# Designing a minibinder against acetoin utilization protein AcuB

The target is acetoin utilization protein AcuB from Echinimonadaceae.

Target sequence: MTMQVDEIMNTELFTLGPDALLSNAKHLMSEHPIRHIPVVDSDQQLLGIISQRDVLSHGGMDANEQDSAPVSSIMTDHPYTISSKTGVVQAARLLKRQRFGCLPVVDNGKLVGMVTGSDFVEVAIQLMTMAENVVPDPIDEL

Starting binder sequence: SSDEFEDFEKEELLEAAEETKELLKAFIERLKAKKRKSEDDKEALVVAQFAYGFLEHFQEEPDDDDLFDLAKKLVNAYRQFFRSTGFTAN

In silico complex, binder last:
Amino acid sequence: MTMQVDEIMNTELFTLGPDALLSNAKHLMSEHPIRHIPVVDSDQQLLGIISQRDVLSHGGMDANEQDSAPVSSIMTDHPYTISSKTGVVQAARLLKRQRFGCLPVVDNGKLVGMVTGSDFVEVAIQLMTMAENVVPDPIDEL
Amino acid sequence: SSDEFEDFEKEELLEAAEETKELLKAFIERLKAKKRKSEDDKEALVVAQFAYGFLEHFQEEPDDDDLFDLAKKLVNAYRQFFRSTGFTAN
């Protein structure tokens, strides 16, 4: 009876192609409340992740080059991924060990969703409230 | 509103996170001590361990705005949870 990632993942993703520019990533992040953008090829295969931190830190480029750089030049290649059938408990452990703040969800070689640190904090809160009856009884004191 | 959570200054959130971690530690220890754990007990245990680890991560990088925002949500949620369930470390 373990909740799975497909029950909590975001499936309405904003994505970019590898030739998209850093300015395109900046634009998406200015219009939407997102901090991570998957970079996918034409077959929806995941190539990398570009984060808000990547965008704000200019990816190691000076200001003159920043907006015309392709996202593939600054993204995190080969990000850690999970399947949609991964349990949320396991996803929590993976998020704890990752510094990306997100887990792309890949099924059959294709990106199908994403779980972010923010989304998972909300999920943890929901799971916590559903488990109210498992609280050790404070009256019985251990 | 009566259920609003106040914004934390960084120093205050670090203190609140430490206090929340102490309650989480006691909660985790009491769950671990149960002879038999239901599936709900096991889930609550892992969620609490996630929260504890996340607050440690925040305390290591308190200037990270993403971690700050998430830590604030988590601290507020667990404070409300412990208050509503009556759980104490004592």
């Amino acid at each position: 009876m373990t909740m799975q990632v497909d029950e909590i993942m975001n499936t309405e993703l904003f994505t970019l192609g590898p030739d998209a520019l850093l300015s395109n990533a900046k634009h998406l992040m200015s219009e939407h409340p997102i901090r991570h953008i998957p970079v996918v090829d034409s077959d929806q295969q995941l190539l990398g992740i570009i984060s808000q931190r990547d965008v704000l830190s200019h990816g190691g480029m000076d200001a003159n080059e920043q907006d015309s750089a392709p996202v593939s030049s600054i993204m995190t290649d080969h990000p850690y991924t999970i399947s949609s059938k991964t349990g949320v408990v396991q996803a929590a452990r993976l998020l704890k060990r990752q510094r990306f703040g997100c887990l792309p969800v890949v099924d059959n070689g294709k990106l199908v969703g994403m779980v972010t640190g923010s989304d998972f904090v909300e999920v943890a809160i929901q799971l916590m409230t559903m488990a109210e009856n498992v609280v050790p009884d404070p009256i019985d004191e251990l | 509103s009566s259920d609003e959570f106040e914004d934390f200054e960084k120093e205050e959130l670090l203190e609140a996170a430490e206090e929340t971690k102490e309650l989480l530690k006691a909660f985790i220890e009491r769950l671990k001590a149960k002879k038999r754990k239901s599936e709900d007990d096991k889930e609550a245990l892992v969620v609490a361990q996630f929260a504890y680890g996340f607050l440690e991560h925040f305390q290591e990088e308190p200037d990270d705005d993403d971690l700050f925002d998430l830590a604030k949500k988590l601290v507020n949620a667990y404070r409300q949870f412990f208050r509503s369930t009556g759980f104490t470390a004592n």

Every structure and binding change described here comes from a computational model rather than from observation.

1. We begin with the starting binder as the template and substitute R to K at position 30, V to A at 47 and A to L at 77. Predicted binding is sharply reduced. The original side chains touch the target's P136, A124 and L127, and I125, respectively. The mutant cannot be placed reliably, so we cannot tell which change matters.

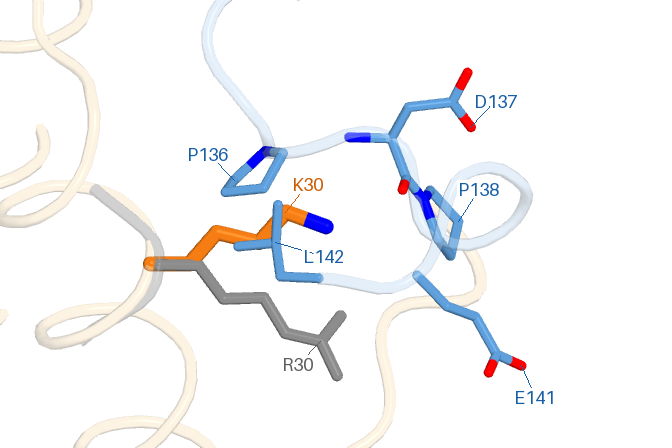
R to K at position 30, overlaid on the template's pose, with the old side chain gray, the new one orange and target residues, including P136 and D137, blue. Only one of the repeated predictions is pictured each time, with dashes for its possible hydrogen bonds; the text follows the consensus of the predictions, so the two can differ.

2. The next mutant pairs R to K at position 30 with G to E at 53. Computed binding goes down. The binder's G53 grazes the target's K96, so glutamate might offer a charge pair, but no dependable complex emerges to support that idea.

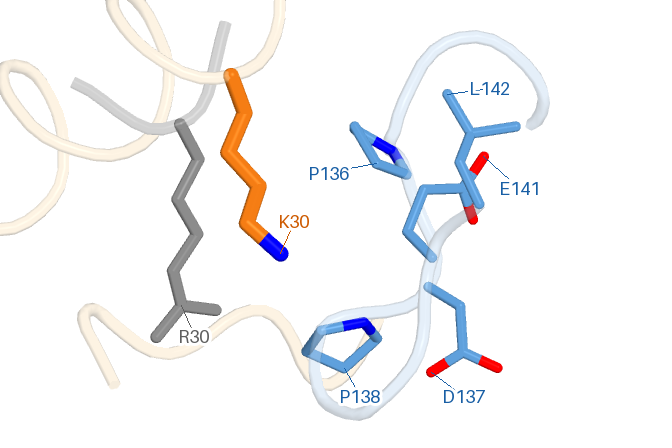
R to K at position 30, near target P136, D137 and P138.

3. Now take D to Q at position 41, G to I at 53 and L to E at 70. Predicted binding is improved, and this becomes the template. Q41 adds a hydrogen bond to the backbone of target V134. I53 lies against target A92, R93 and K96, plausibly filling space that glycine leaves empty, and binder E56 gains a salt bridge to that lysine. These gains may outweigh placing E70, still touching target S118 and V121, near the target's like-charged E122.

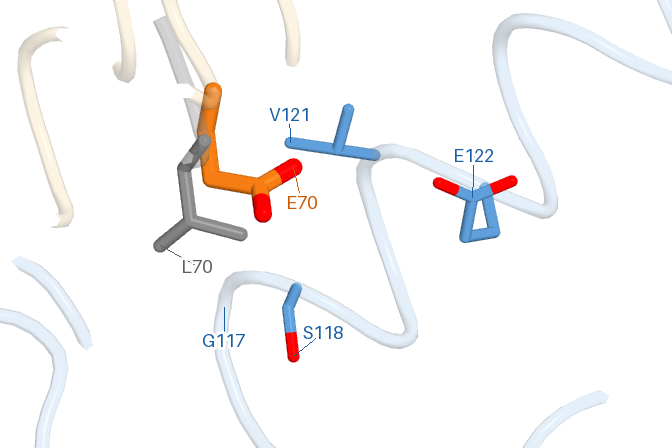
L to E at position 70, beside target S118, V121 and E122.

4. With V to I at position 46, E to H at 56 and E to I at 70, computed binding falls steeply. In the template, V46 sits against target M3, V88 and V89. Crowding there, or losing the salt bridge to target K96, could outweigh any relief of repulsion at position 70, though the mutant's placement is uncertain.

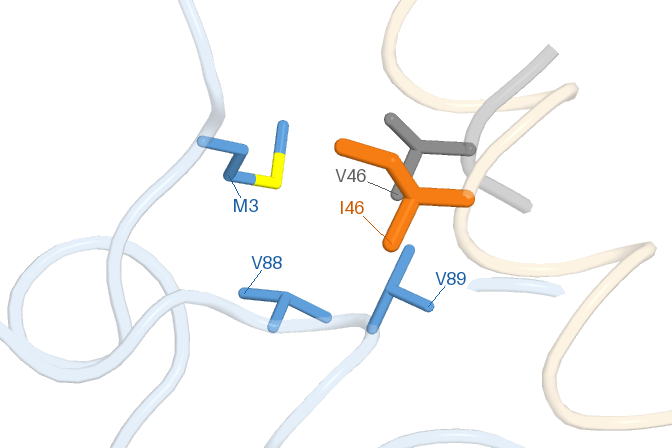
V to I at position 46, with target M3, V88 and V89.

5. This mutant carries Q to I at position 49, F to L at 50 and F to H at 87. Predicted binding is greatly reduced. The template's Q49 touches target V89, F50 covers the patch around target F120, and F87 meets target V135 and P136. Several nonpolar contacts are at stake, with no trustworthy structure to separate them.

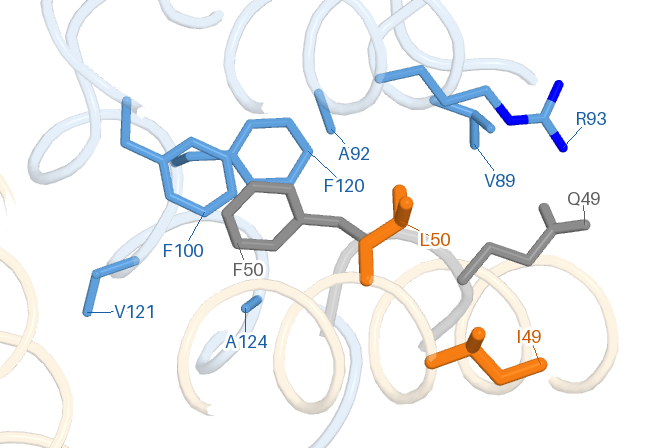
F to L at position 50 and Q to I at 49, with target V89, A92 and F120.

6. Next come F to W at position 27, F to M at 50, E to T at 60 and K to G at 73. Computed binding goes down. The binder shifts: W27 meets target M128 instead of V135 and P136, and M50 only brushes target A92. Salt bridges from positions 60 and 73 to target K96 and E122 also vanish, so both packing and charge pairing appear to suffer.

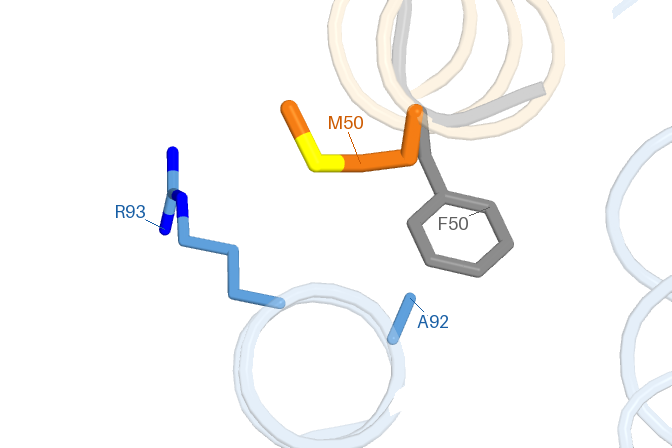
F to M at position 50, with the template overlaid on the new pose, near target A92 and R93.

7. Combining E to Y at position 39 with V to R at 47 strongly reduces predicted binding. The template's E39 hardly reaches target M1, while V47 rests on target A124 and L127. Both replacements are bulkier, but without a reliable arrangement the cause stays open.

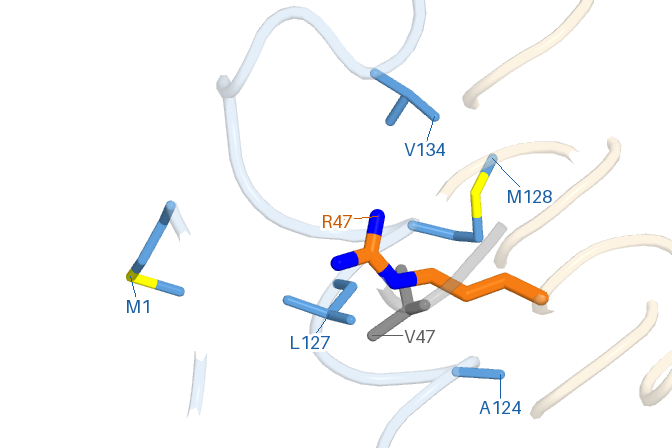
V to R at position 47, with target A124, L127 and M128.

8. Here V to R at position 47 comes with F to V at 50. Computed binding goes up greatly, giving a new template. R47 stretches along target V123, A124, Q126 and L127, hydrogen bonding to Q126 and the backbone of V123. V50 nestles against target V88, V89, A92 and F120, and binder D40 and E43 reach target M130, although Q41 loses its hydrogen bond. Since the previous mutant also has R47, context matters: perhaps a smaller residue one helical turn away lets the arginine settle.

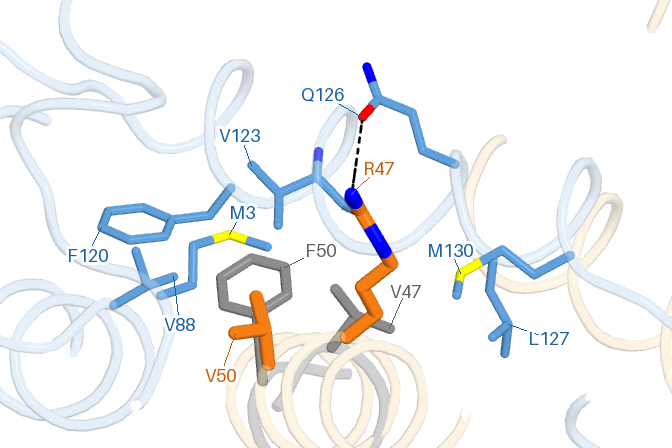
F to V at position 50 and V to R at 47, with target F120, V123 and Q126.

9. We try A to E at position 51, L to Q at 74 and A to I at 77. Predicted binding is much reduced. E51 presses on target F120 and A124, Q74 keeps leucine's contact with target V121, and I77 adds target A124. Extra contact need not help: burying charged or polar groups against this nonpolar surface probably costs more than it returns.

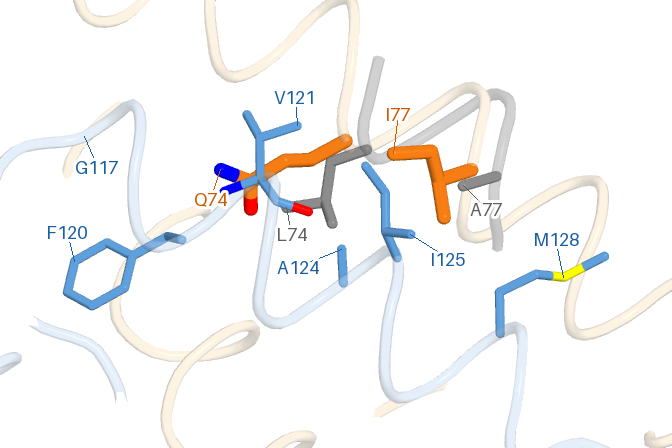
A to I at position 77 and L to Q at 74, with target V121, A124 and I125.

10. After A to I at position 51, F to K at 54 and F to L at 81, computed binding drops heavily. The template's F54 covers target G117 and V121, and F81 spans target L127, M128, A131 and V134. Charge in the first patch or less bulk in the second could hurt, but the mutant finds no convincing fit.

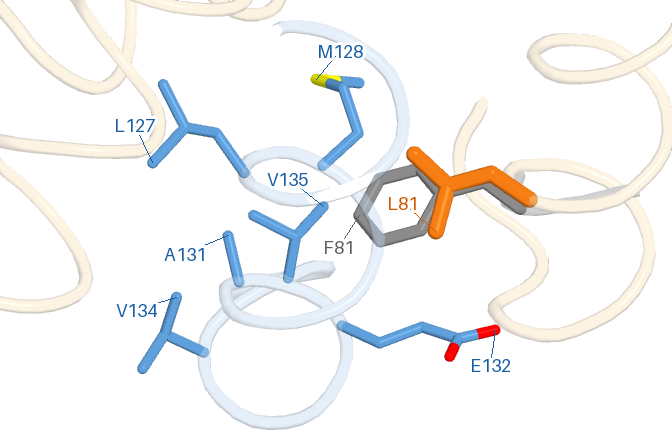
F to L at position 81, with target L127, M128, A131 and V134.

11. The substitutions are E to D at position 56, H to Y at 57 and L to Y at 74. Predicted binding is severely reduced. Binder E56 and H57 both meet target K96, and L74 meets target V121. Aspartate may fall short of the lysine, or the tyrosines may crowd their sites; the modelled complex is too uncertain to say.

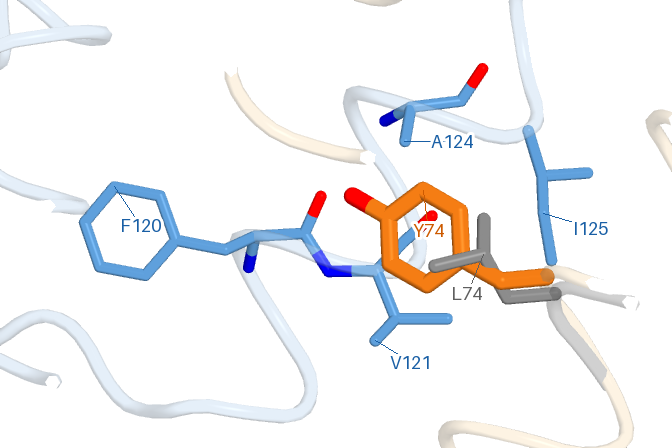
L to Y at position 74, overlaid on the template's pose, near target V121, A124 and I125.

12. Consider E to F at position 43, I to V at 53 and E to Q at 56. Computed binding goes far down. The template's E43 touches target M3 and M130, and I53 touches target A92 and R93. No clear binding mode remains, though trimming I53 and neutralizing the partner of target K96 are plausible costs.

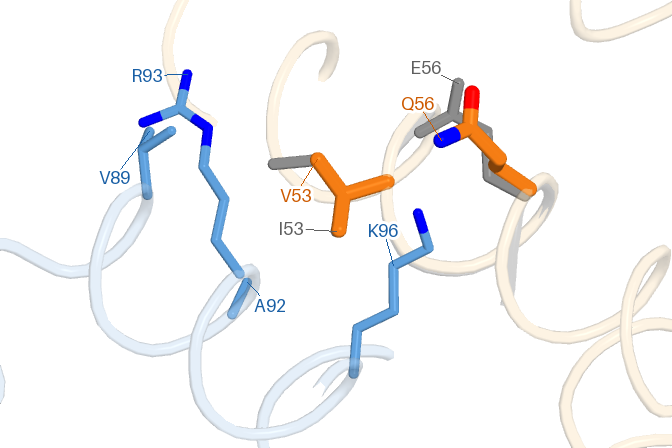
I to V at position 53 and E to Q at 56, overlaid on the template's pose, near target A92, R93 and K96.

13. This mutant has F to M at position 54, H to I at 57, L to I at 74 and Q to N at 80. Predicted binding is improved, and all four enter the template. M54 keeps target G117 and trades V121 for L95 and F120. I57 adds target L95 to its K96 contact, I74 adds target A124 to V121, and N80 lets go of target M128. Binder E60 also gains a salt bridge to target R99. Aliphatic side chains seem to suit the surface around target L95, though no substitution is tested alone.

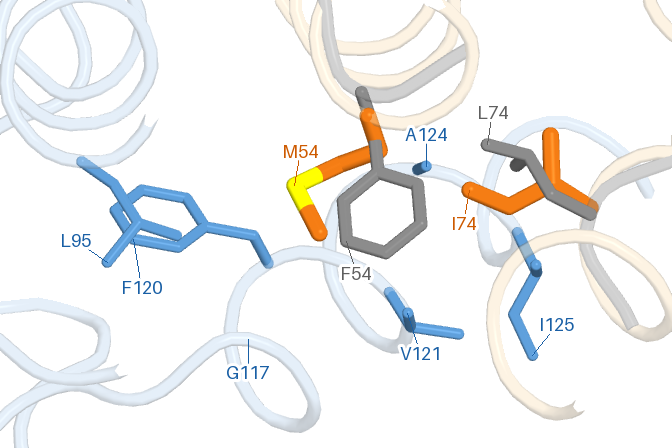
F to M at position 54 and L to I at 74, with target L95, F120, V121 and A124.

14. With F to Q at position 27 and V to M at 50, computed binding plunges. The template's F27 lies on target L127, V135 and P136, and V50 fits among target V89, F120 and V123. Lacking a credible structure, we can only suspect lost hydrophobic cover at one site and crowding at the other.

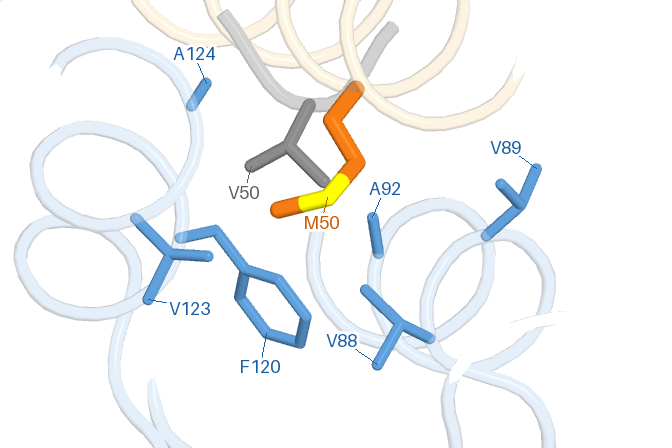
V to M at position 50, with target V89, F120 and V123.

15. Next are F to I at position 27, M to F at 54 and E to N at 60. Predicted binding is reduced. I27 makes no lasting contact, and F54 returns to target V121, leaving L95 and F120. N60 still touches target R99 but cannot form glutamate's salt bridges to it and K96. Any of these losses could contribute.

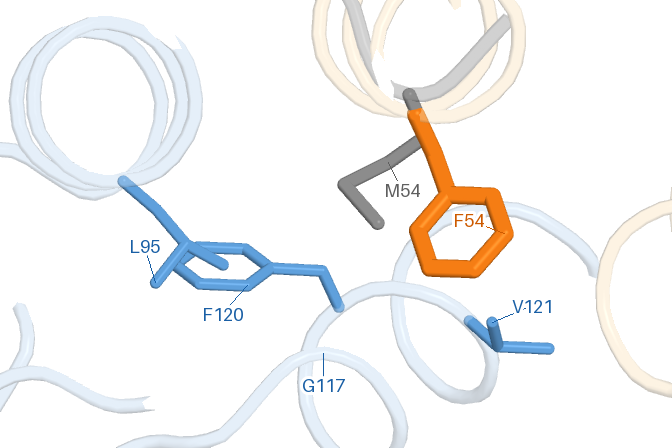
M to F at position 54, with target L95, G117, F120 and V121.

16. Substituting K to R at position 34 and S to T at 38 leaves predicted binding essentially unchanged. Both original loop residues only skim the target. R34 gains a salt bridge to target D140, T38 has no persistent partner, and binder F87 loses target P136. The template stays.

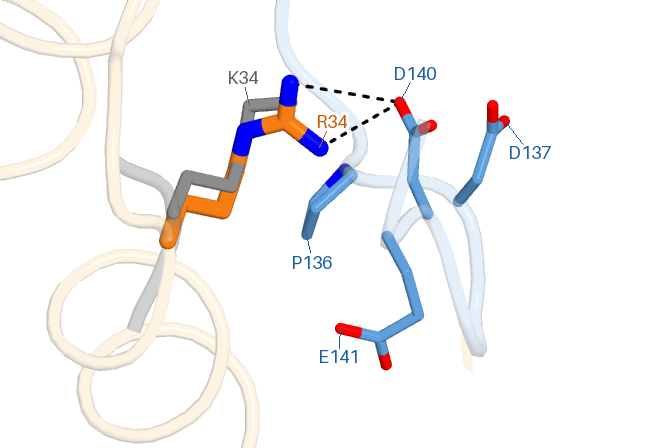
K to R at position 34, near target P136, D140 and E141.

17. Now K to R at position 34 comes with K to N at 35. Computed binding holds about level, and the template is kept. Position 35 stays clear of the target, while the bridge to target D140 again appears as F87 leaves target P136. A charge pair at the edge, probably exposed to water, may be worth little.

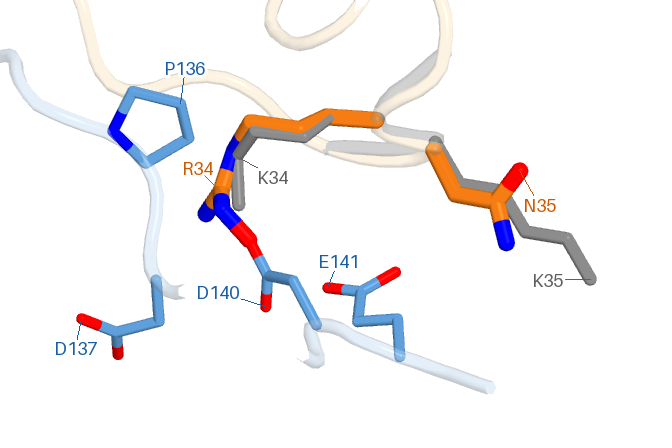
K to R at position 34 and K to N at 35, near target D140 and E141.

18. We substitute L to I at position 31, E to I at 39, E to R at 56 and I to F at 57. Predicted binding is reduced by a wide margin. The template's L31 touches target P136, while E56 and I57 both engage target K96. Arginine could repel that lysine and phenylalanine could crowd it, but the mutant's position is unresolved.

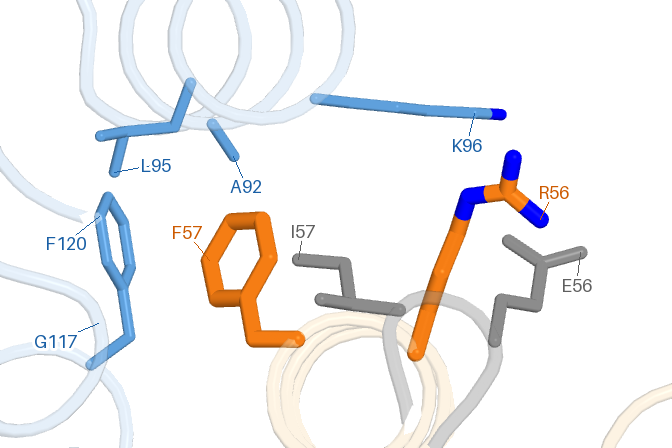
I to F at position 57 and E to R at 56, with target L95 and K96.

The best design is mutant 13, which also carries the substitutions of mutants 3 and 8. Its predicted binding is greatly improved over the start, and its interface is modelled with confidence.

Final binder sequence: SSDEFEDFEKEELLEAAEETKELLKAFIERLKAKKRKSEDQKEALVRAQVAYIMLEIFQEEPDDDDLFDEAKKIVNAYRNFFRSTGFTAN

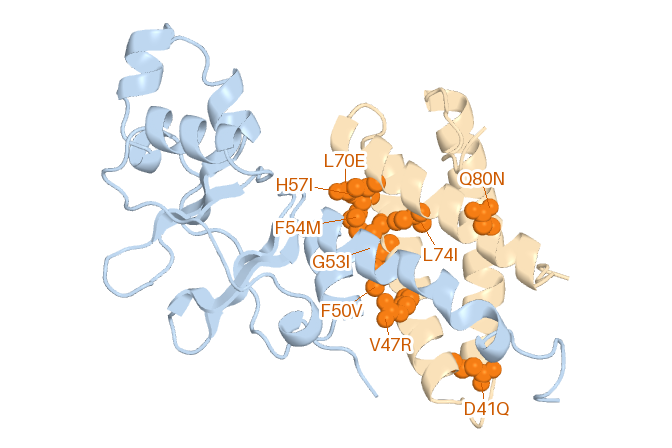
The final complex, with the target pale blue, the binder pale orange and side chains that differ from the start as orange spheres.

So what does this target want? Because substitutions come in groups, each preference is an inference. On the binder's second helix, the predictions favor compact V50 beside R47, which packs along the target and hydrogen bonds to its V123 backbone. They favor aliphatic I53, M54 and I57 over target A92, L95 and F120, bordered by acidic E56 and E60 facing target K96 and R99. On the flanking helices, they favor nonpolar I74 against target V121 and A124, with F27 and F81 retained against target L127 and the loop from V134 to P136.

The predictions argue against charge at binder positions 51 and 54, methionine at 50, and replacing F27 or the glutamates at 56 and 60. An extra salt bridge from loop position 34 brings no clear computed benefit.